User: The target is a DNA-binding CsgD family transcriptional regulator from Kineococcus.

Target sequence: MSSPDLGLHALAARVRSEGLVRAQVGDTRLVCLTEDAFERLTGRSSGDHVRENPSPAVHLTPREVQALRLVAGGLTAAETAAVLGVAVNTVSQHLVGARRKYGVSSTRAAVERARRDGAL

Starting minibinder: SMSAADMQKLIEKYKEEIRKSKKVPESEKESRLKILEENLGNLYIDREQLRKAHGGLSDEELEKKMISIAEKVANILNQ

Structure prediction before any mutation:
């Protein structure tokens, strides 16, 4: 295995400047691009491209999962709080945590990401 | 919380839906029935928190809301 620090830094710099770099390692031909470049070329997130065994991009707490599942199922935050036996603000905090972990700005987007990842 | 009789009726309703389902493989039905029964049987709904959140529901309106919530939870478990 070559030194990954030197080789990877040079590759990354080249990918950043050119957007796409073709390489060959032994018999294997590679196309190397940043996630940003992939998104620009395809209009998709790199996370959306990985289908075979998508692990959750995040590790939600059990309470975040519970809150997100209930809201995804059509409960309001207040109804969710009543089911979980916590204050409504506590549910809101769990939903904020889930949104932050997925890097999205809405609970609907967090639900969509969690469903695609199999976390719900 | 909901009365035990109402919850049992809801549990049996959704168990029958799993039994009839063509979307659920037969090999998974027993496991899904068990999950449904355990999760609805343990479902807790805080009545007074729910009443407060909806601006002072009557007892009858509150019971209908609790049944609706339990149905949503059952649907979540059936998916």
């Amino acid at each position: 295995m070559s030194s990954p620090d030197l080789g990877l830094h040079a590759l990354a710099a080249r990918v950043r400047s050119e957007g796409l770099v073709r390489a060959q390692v032994g018999d294997t031909r590679l196309v190397c691009l940043t996630e940003d470049a992939f998104e620009r070329l395809t209009g998709r997130s790199s996370g959306d491209h990985v289908r075979e065994n998508p692990s959750p991009a995040v590790h939600l707490t059990p309470r975040e999962v519970q809150a997100l599942r209930l809201v995804a199922g059509g409960l309001t935050a207040a109804e969710t709080a009543a089911v979980l036996g916590v204050a409504v603000n506590t549910v809101s905090q769990h939903l904020v945590g889930a949104r932050r972990k997925y890097g999205v700005s809405s609970t609907r987007a967090a639900v969509e990401r969690a469903r695609r990842d199999g976390a719900l | 919380s909901m009365s035990a009789a109402d919850m049992q009726k809801l549990i049996e309703k959704y168990k029958e839906e799993i039994r009839k389902s063509k979307k659920v493989p037969e090999s998974e039905k027993e496991s899904r029935l068990k999950i449904l029964e355990e999760n609805l049987g343990n479902l807790y709904i805080d009545r007074e928190q729910l009443r407060k959140a909806h601006g002072g529901l009557s007892d009858e309106e509150l019971e209908k809301k609790m049944i609706s919530i339990a149905e949503k939870v059952a649907n979540i478990l059936n998916q």

How does the binder sit?

Model: All structures and binding effects here are computed, not measured. The binder's second and third helices lie against a mostly helical target patch. From helix 2, Asp46 and Gln49 hydrogen-bond to the backbone of target Ala82 and Val86, while Leu50 and His54 touch target Glu79. From helix 3, Lys65 and Lys72 form salt bridges with that glutamate, Ile69 rests against it, and Ile76 covers target Arg69, Leu70 and Gly73.

User: What do the binder substitutions A53V and K72Y do together?

Model: Ala53 grazes target Ala78. Lys72, besides its salt bridge, touches target Gly74 and Leu75 and hydrogen-bonds to the Gly74 backbone. The mutant is predicted to bind far worse, with no reliable pose. Losing the lysine's charge and reach may matter, but neither substitution is isolated.

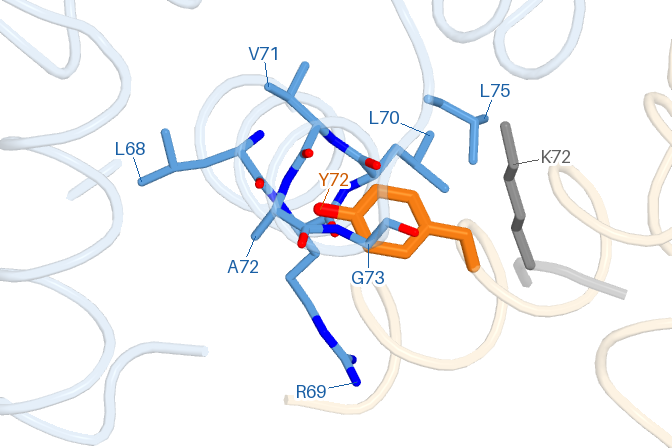
K72Y overlaid on the earlier pose near target Gly73 and Leu75, with the old side chain gray, the new one orange and target residues blue. These views use one predicted model apiece and draw its polar contacts as dashes; the discussion ignores those that don't recur across predictions.

User: And L33A with Q49A?

Model: Leu33 has no lasting target contact; Gln49 touches target Ala81 and bonds to Val86. The pair is predicted to be harmless, and the baseline stays. The pose shifts and neither alanine engages the target, suggesting Gln49's contacts are dispensable.

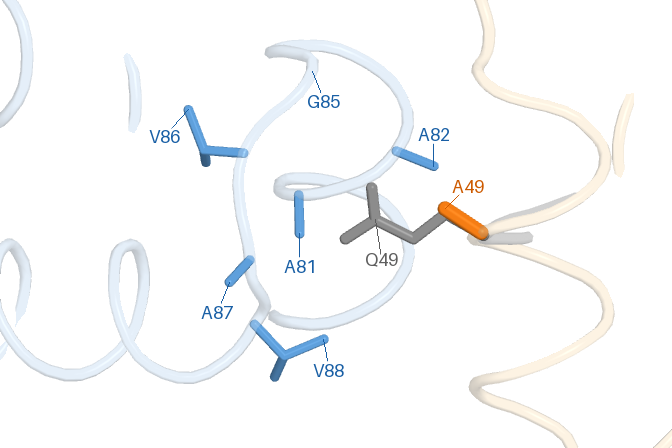
Q49A beside target Ala81 and Val86.

User: How about Y44L with H54A?

Model: Tyr44 brushes target Ala82, Val83 and Gly85, and His54 leans on Glu79. This mutant is a much poorer predicted binder. No dependable pose emerges to show which lost ring matters.

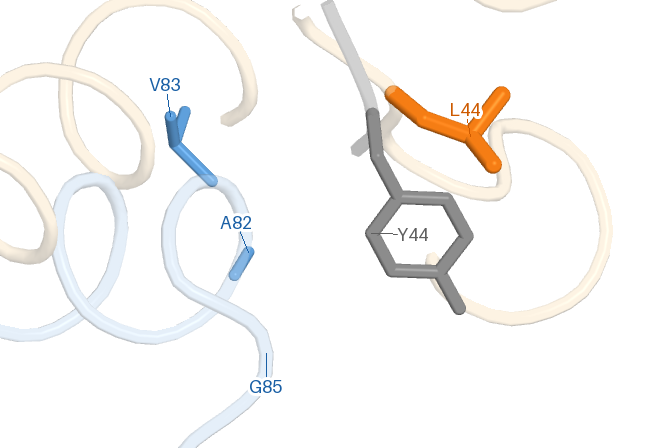
Y44L overlaid on the earlier pose near target Ala82, Val83 and Gly85.

User: What does V73I do?

Model: Val73, in helix 3, only just reaches target Leu70. The substitution is predicted to be helpful and joins the baseline. Ile73 packs against target Val83, so its extra carbon probably fills a hydrophobic gap.

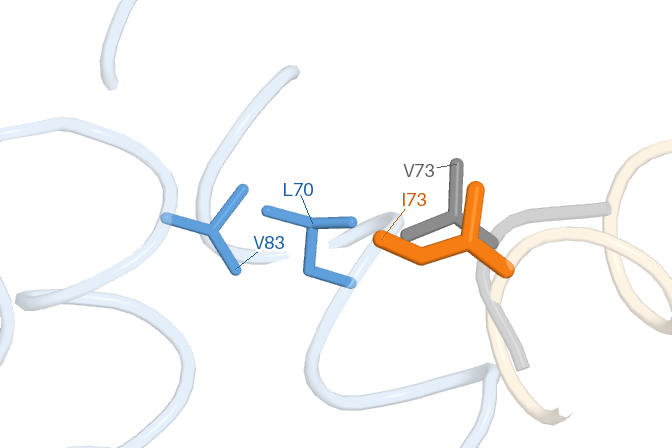
V73I with target Leu70 and Val83.

User: And S3R with I69A?

Model: Ser3, in a loop, has no steady target partner, while Ile69 now lies against target Leu75 and Glu79. The mutant is predicted to bind much worse and lacks a trustworthy pose. Lost isoleucine packing is the likelier cause, though S3R could contribute.

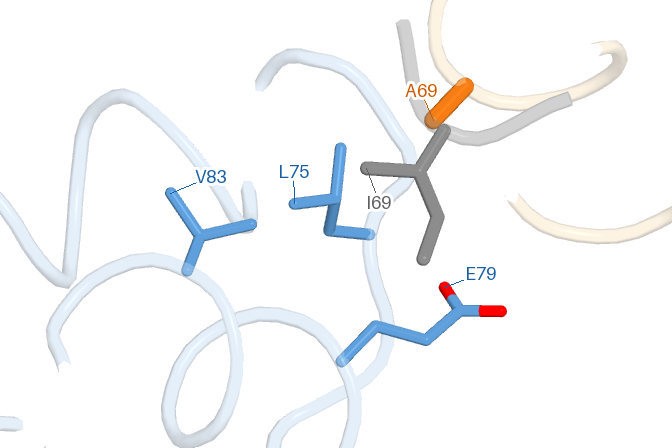
I69A overlaid on the earlier pose near target Leu75, Glu79 and Val83.

User: What about H54F and I76N?

Model: His54 now skims target Glu79, and Ile76 covers target Arg69, Leu70 and Gly73. Predicted binding is about level, so neither is kept. Phe54 packs against target Ala78 and Glu79, while Asn76 retains only Gly73; Glu79 also trades contact with binder Leu50 for packing with Lys65. Gains and losses may cancel.

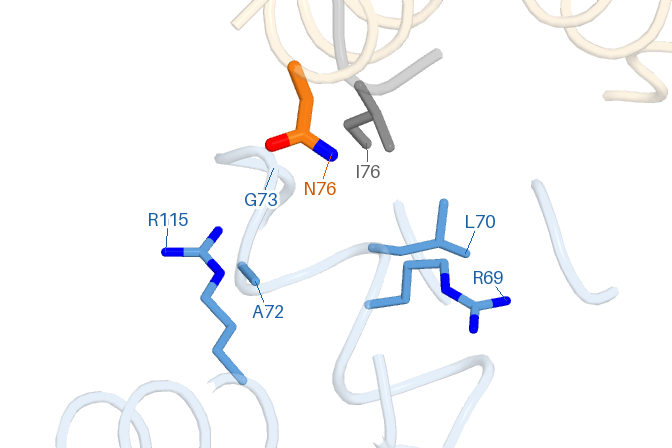
I76N near target Arg69, Leu70 and Gly73.

User: And N39Y?

Model: Asn39, in helix 2, makes no regular target contact. The substitution is predicted to be harmless and is not retained. Binder Ile45 picks up target Ala82, but the tyrosine finds no partner, which may explain the indifference.

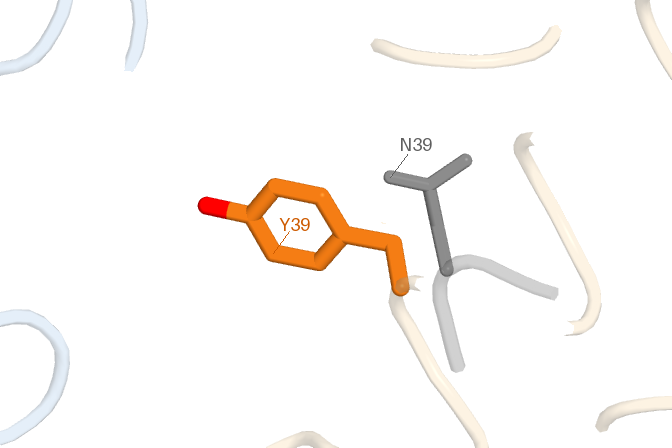
N39Y, with no target residue close enough to draw.

User: How does E17R with D46N fare?

Model: Glu17, in helix 1, does not engage the target; Asp46 touches target Ala82 and shares a backbone-to-backbone hydrogen bond with it. The mutant is a far better predicted binder and becomes the baseline. Arg17 stays unengaged, and Asn46 bonds to Ala82's backbone. Binder Asn39 and Asn42 now reach target Val83, Asn42 bonding to its backbone, while Gln49 and Leu50 lose some packing. An amide can donate hydrogen bonds to carbonyls that would repel aspartate, but both substitutions also remove negative charge, so credit remains undivided.

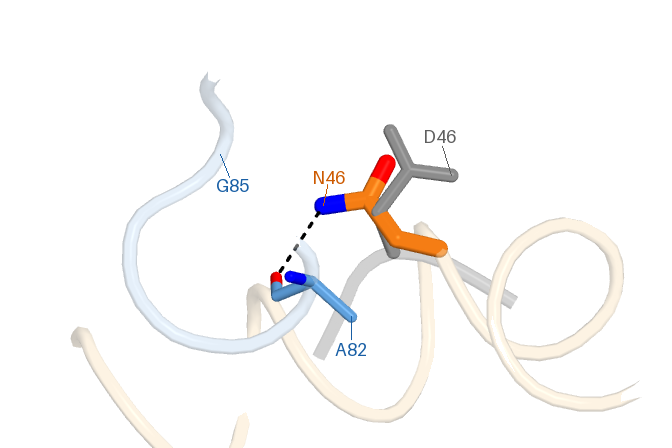
D46N beside target Ala82 and Gly85.

User: And K20S?

Model: Lys20, also in helix 1, has no stable target contact. The mutant is predicted to bind about as well, leaving the baseline unchanged. Serine makes no contact either, consistent with a position outside the interface.

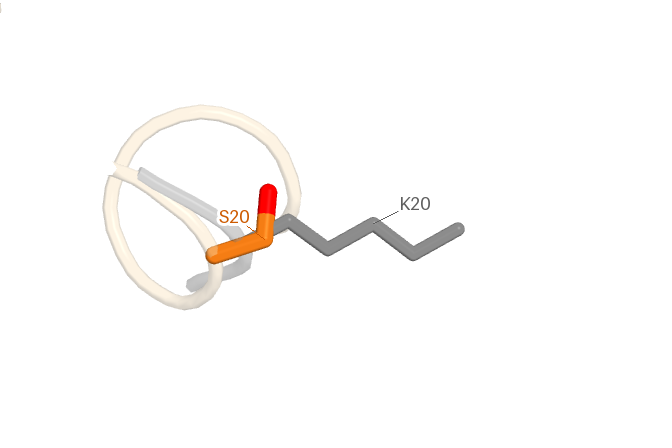
K20S, with no target residue within drawing range.

User: What about N39Y with Q49R?

Model: Asn39 now touches target Val83, and Gln49 only grazes Ala81, Ala82 and Val86. Together they are predicted to be helpful, and both carry forward. Tyr39 spreads across target Leu70, Val83 and Leu84, and Arg49 bonds to the Val86 backbone. Unlike before, the ring finds a hydrophobic surface, perhaps because the E17R and D46N pair brought this position within reach.

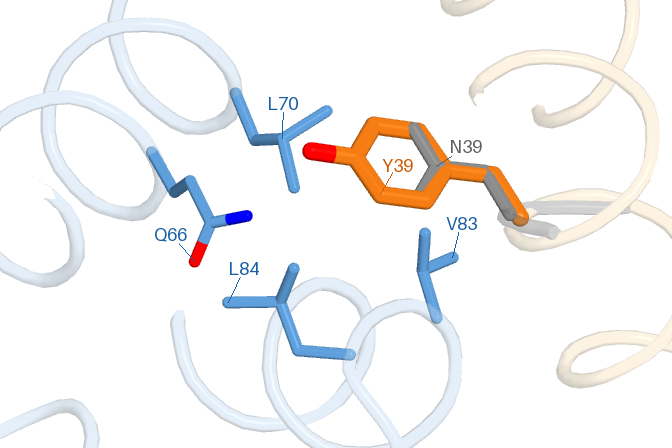
N39Y against target Leu70, Val83 and Leu84.

User: And R49S?

Model: Arg49 holds that bond to target Val86. Replacing it is predicted to be harmless, though the baseline keeps arginine. Serine loses the contact, which suggests Tyr39 supplied most of the preceding gain.

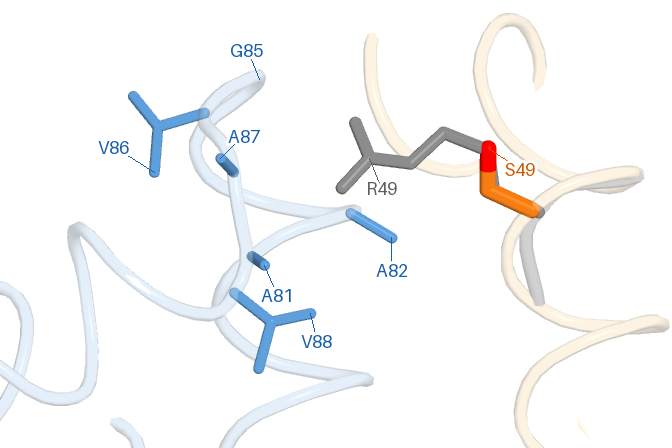
R49S near target Ala81 and Val86.

User: What happens with N46L and L50Y?

Model: Asn46 touches and bonds to target Ala82, and Leu50 rests on Glu79. The combination is predicted to be very harmful. Both replacements still touch those partners, but Leu46 loses the hydrogen bond, and binder His54 loses one to Glu79. Packing apparently cannot replace these bonds, although either substitution could be responsible.

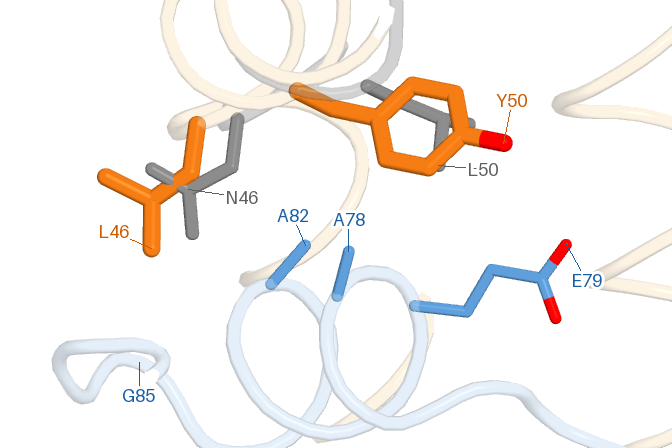
N46L and L50Y near target Glu79 and Ala82.

User: And I69K?

Model: Binder Ile69 packs against target Leu75 and Glu79. The mutant is a poorer predicted binder. Lys69 forms a salt bridge with Glu79 but leaves Leu75, which binder Ile73 now touches, and Lys72 loses its hold on target Gly74. The new charge pair seemingly does not repay those losses.

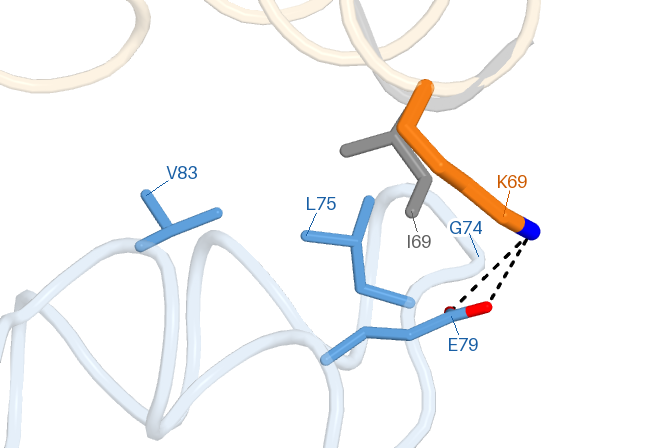
I69K among target Gly74, Leu75 and Glu79.

User: How about Y39Q with L50N?

Model: Tyr39 covers target Leu70, Val83 and Leu84; Leu50 touches Glu79. This mutant is predicted to bind far worse. The pose shifts, Gln39 keeps only Leu70, and Asn50 bonds to Ala82's backbone. Binder Asn46 moves from Ala82 to Val83, Asn42 loses its bond there, and Leu43 meets both. Reduced hydrophobic cover and rearranged bonds may each contribute.

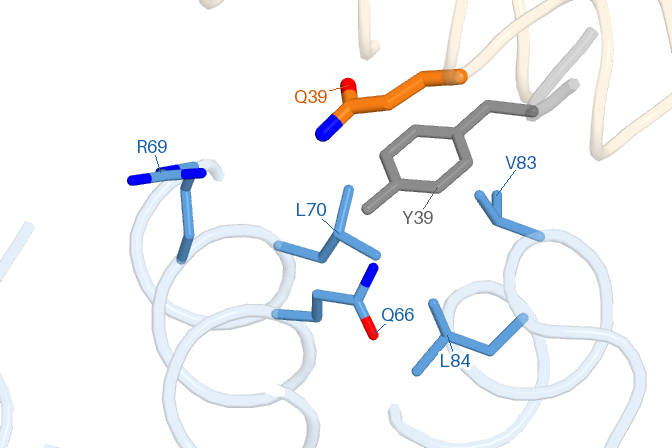
Y39Q near target Leu70, Val83 and Leu84.

User: And Y39V with K72H?

Model: Tyr39 has the same partners, while Lys72 touches target Leu75 and bonds to Gly74. The result is a much poorer predicted binder. Val39 reaches only target Val83, which binder Leu43 also picks up, and His72 keeps only Leu75. Both replacements may be too short.

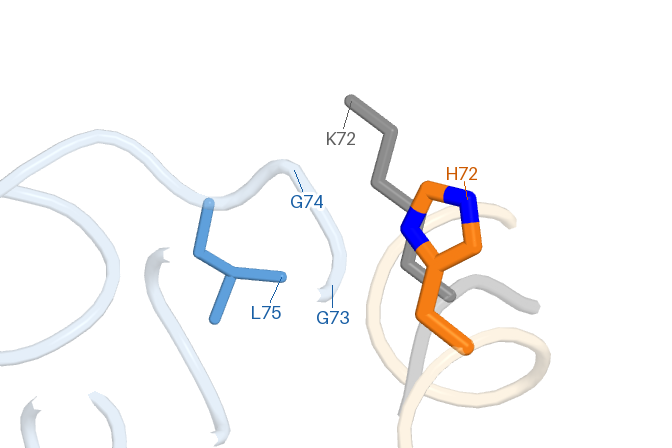
K72H beside target Gly73, Gly74 and Leu75.

User: What about Y39R with R49A?

Model: Tyr39 lies on the hydrophobic patch, and Arg49 bonds to target Val86. The pair is predicted to be severely harmful. Neither replacement holds a target contact. Since small residues were tolerated at 49, the likely cause is exchanging the ring for a charged chain.

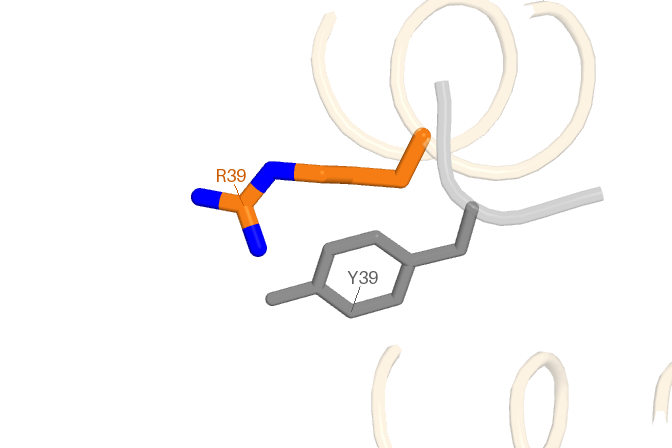
Y39R with the old binder overlaid on the new pose, and no target residue close enough to draw.

User: Which design is best overall?

Model: The baseline carrying E17R, N39Y, D46N, Q49R and V73I is predicted to bind far better than the start, with a confidently modelled interface.

Final sequence: SMSAADMQKLIEKYKERIRKSKKVPESEKESRLKILEEYLGNLYINRERLRKAHGGLSDEELEKKMISIAEKIANILNQ

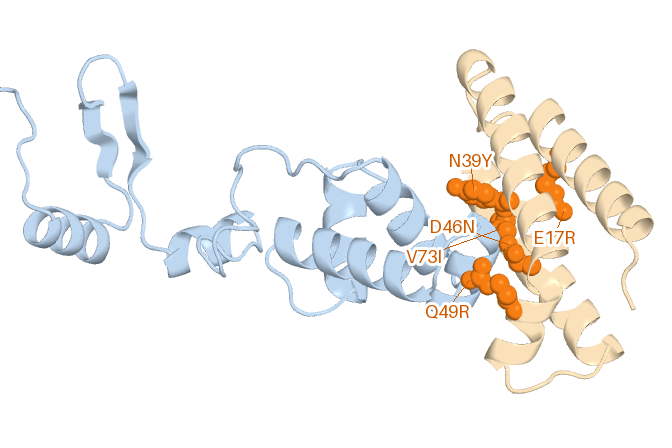
The final complex, with the target pale blue, the binder pale orange and side chains that differ from the start as orange spheres.

User: What does this target want from a binder?

Model: The predictions favor hydrophobic cover over target Leu70, Leu75, Val83 and Leu84: tyrosine at binder position 39, once it can reach, and isoleucines at 69 and 73. Ile76 extends that cover, though its necessity is unclear. They also favor hydrogen-bond donors facing the target backbone, with Asn42 at Val83, Asn46 at Ala82 and a long Lys72 at Gly74. Binder Leu50, His54 and Lys65 surround target Glu79, while positions 20 and 49 appear forgiving.

They disfavor trading packing for a salt bridge at 69. On evidence from paired substitutions, they also argue against small, polar or charged replacements for Tyr39, acidic or nonpolar residues at 46, and rings at 72.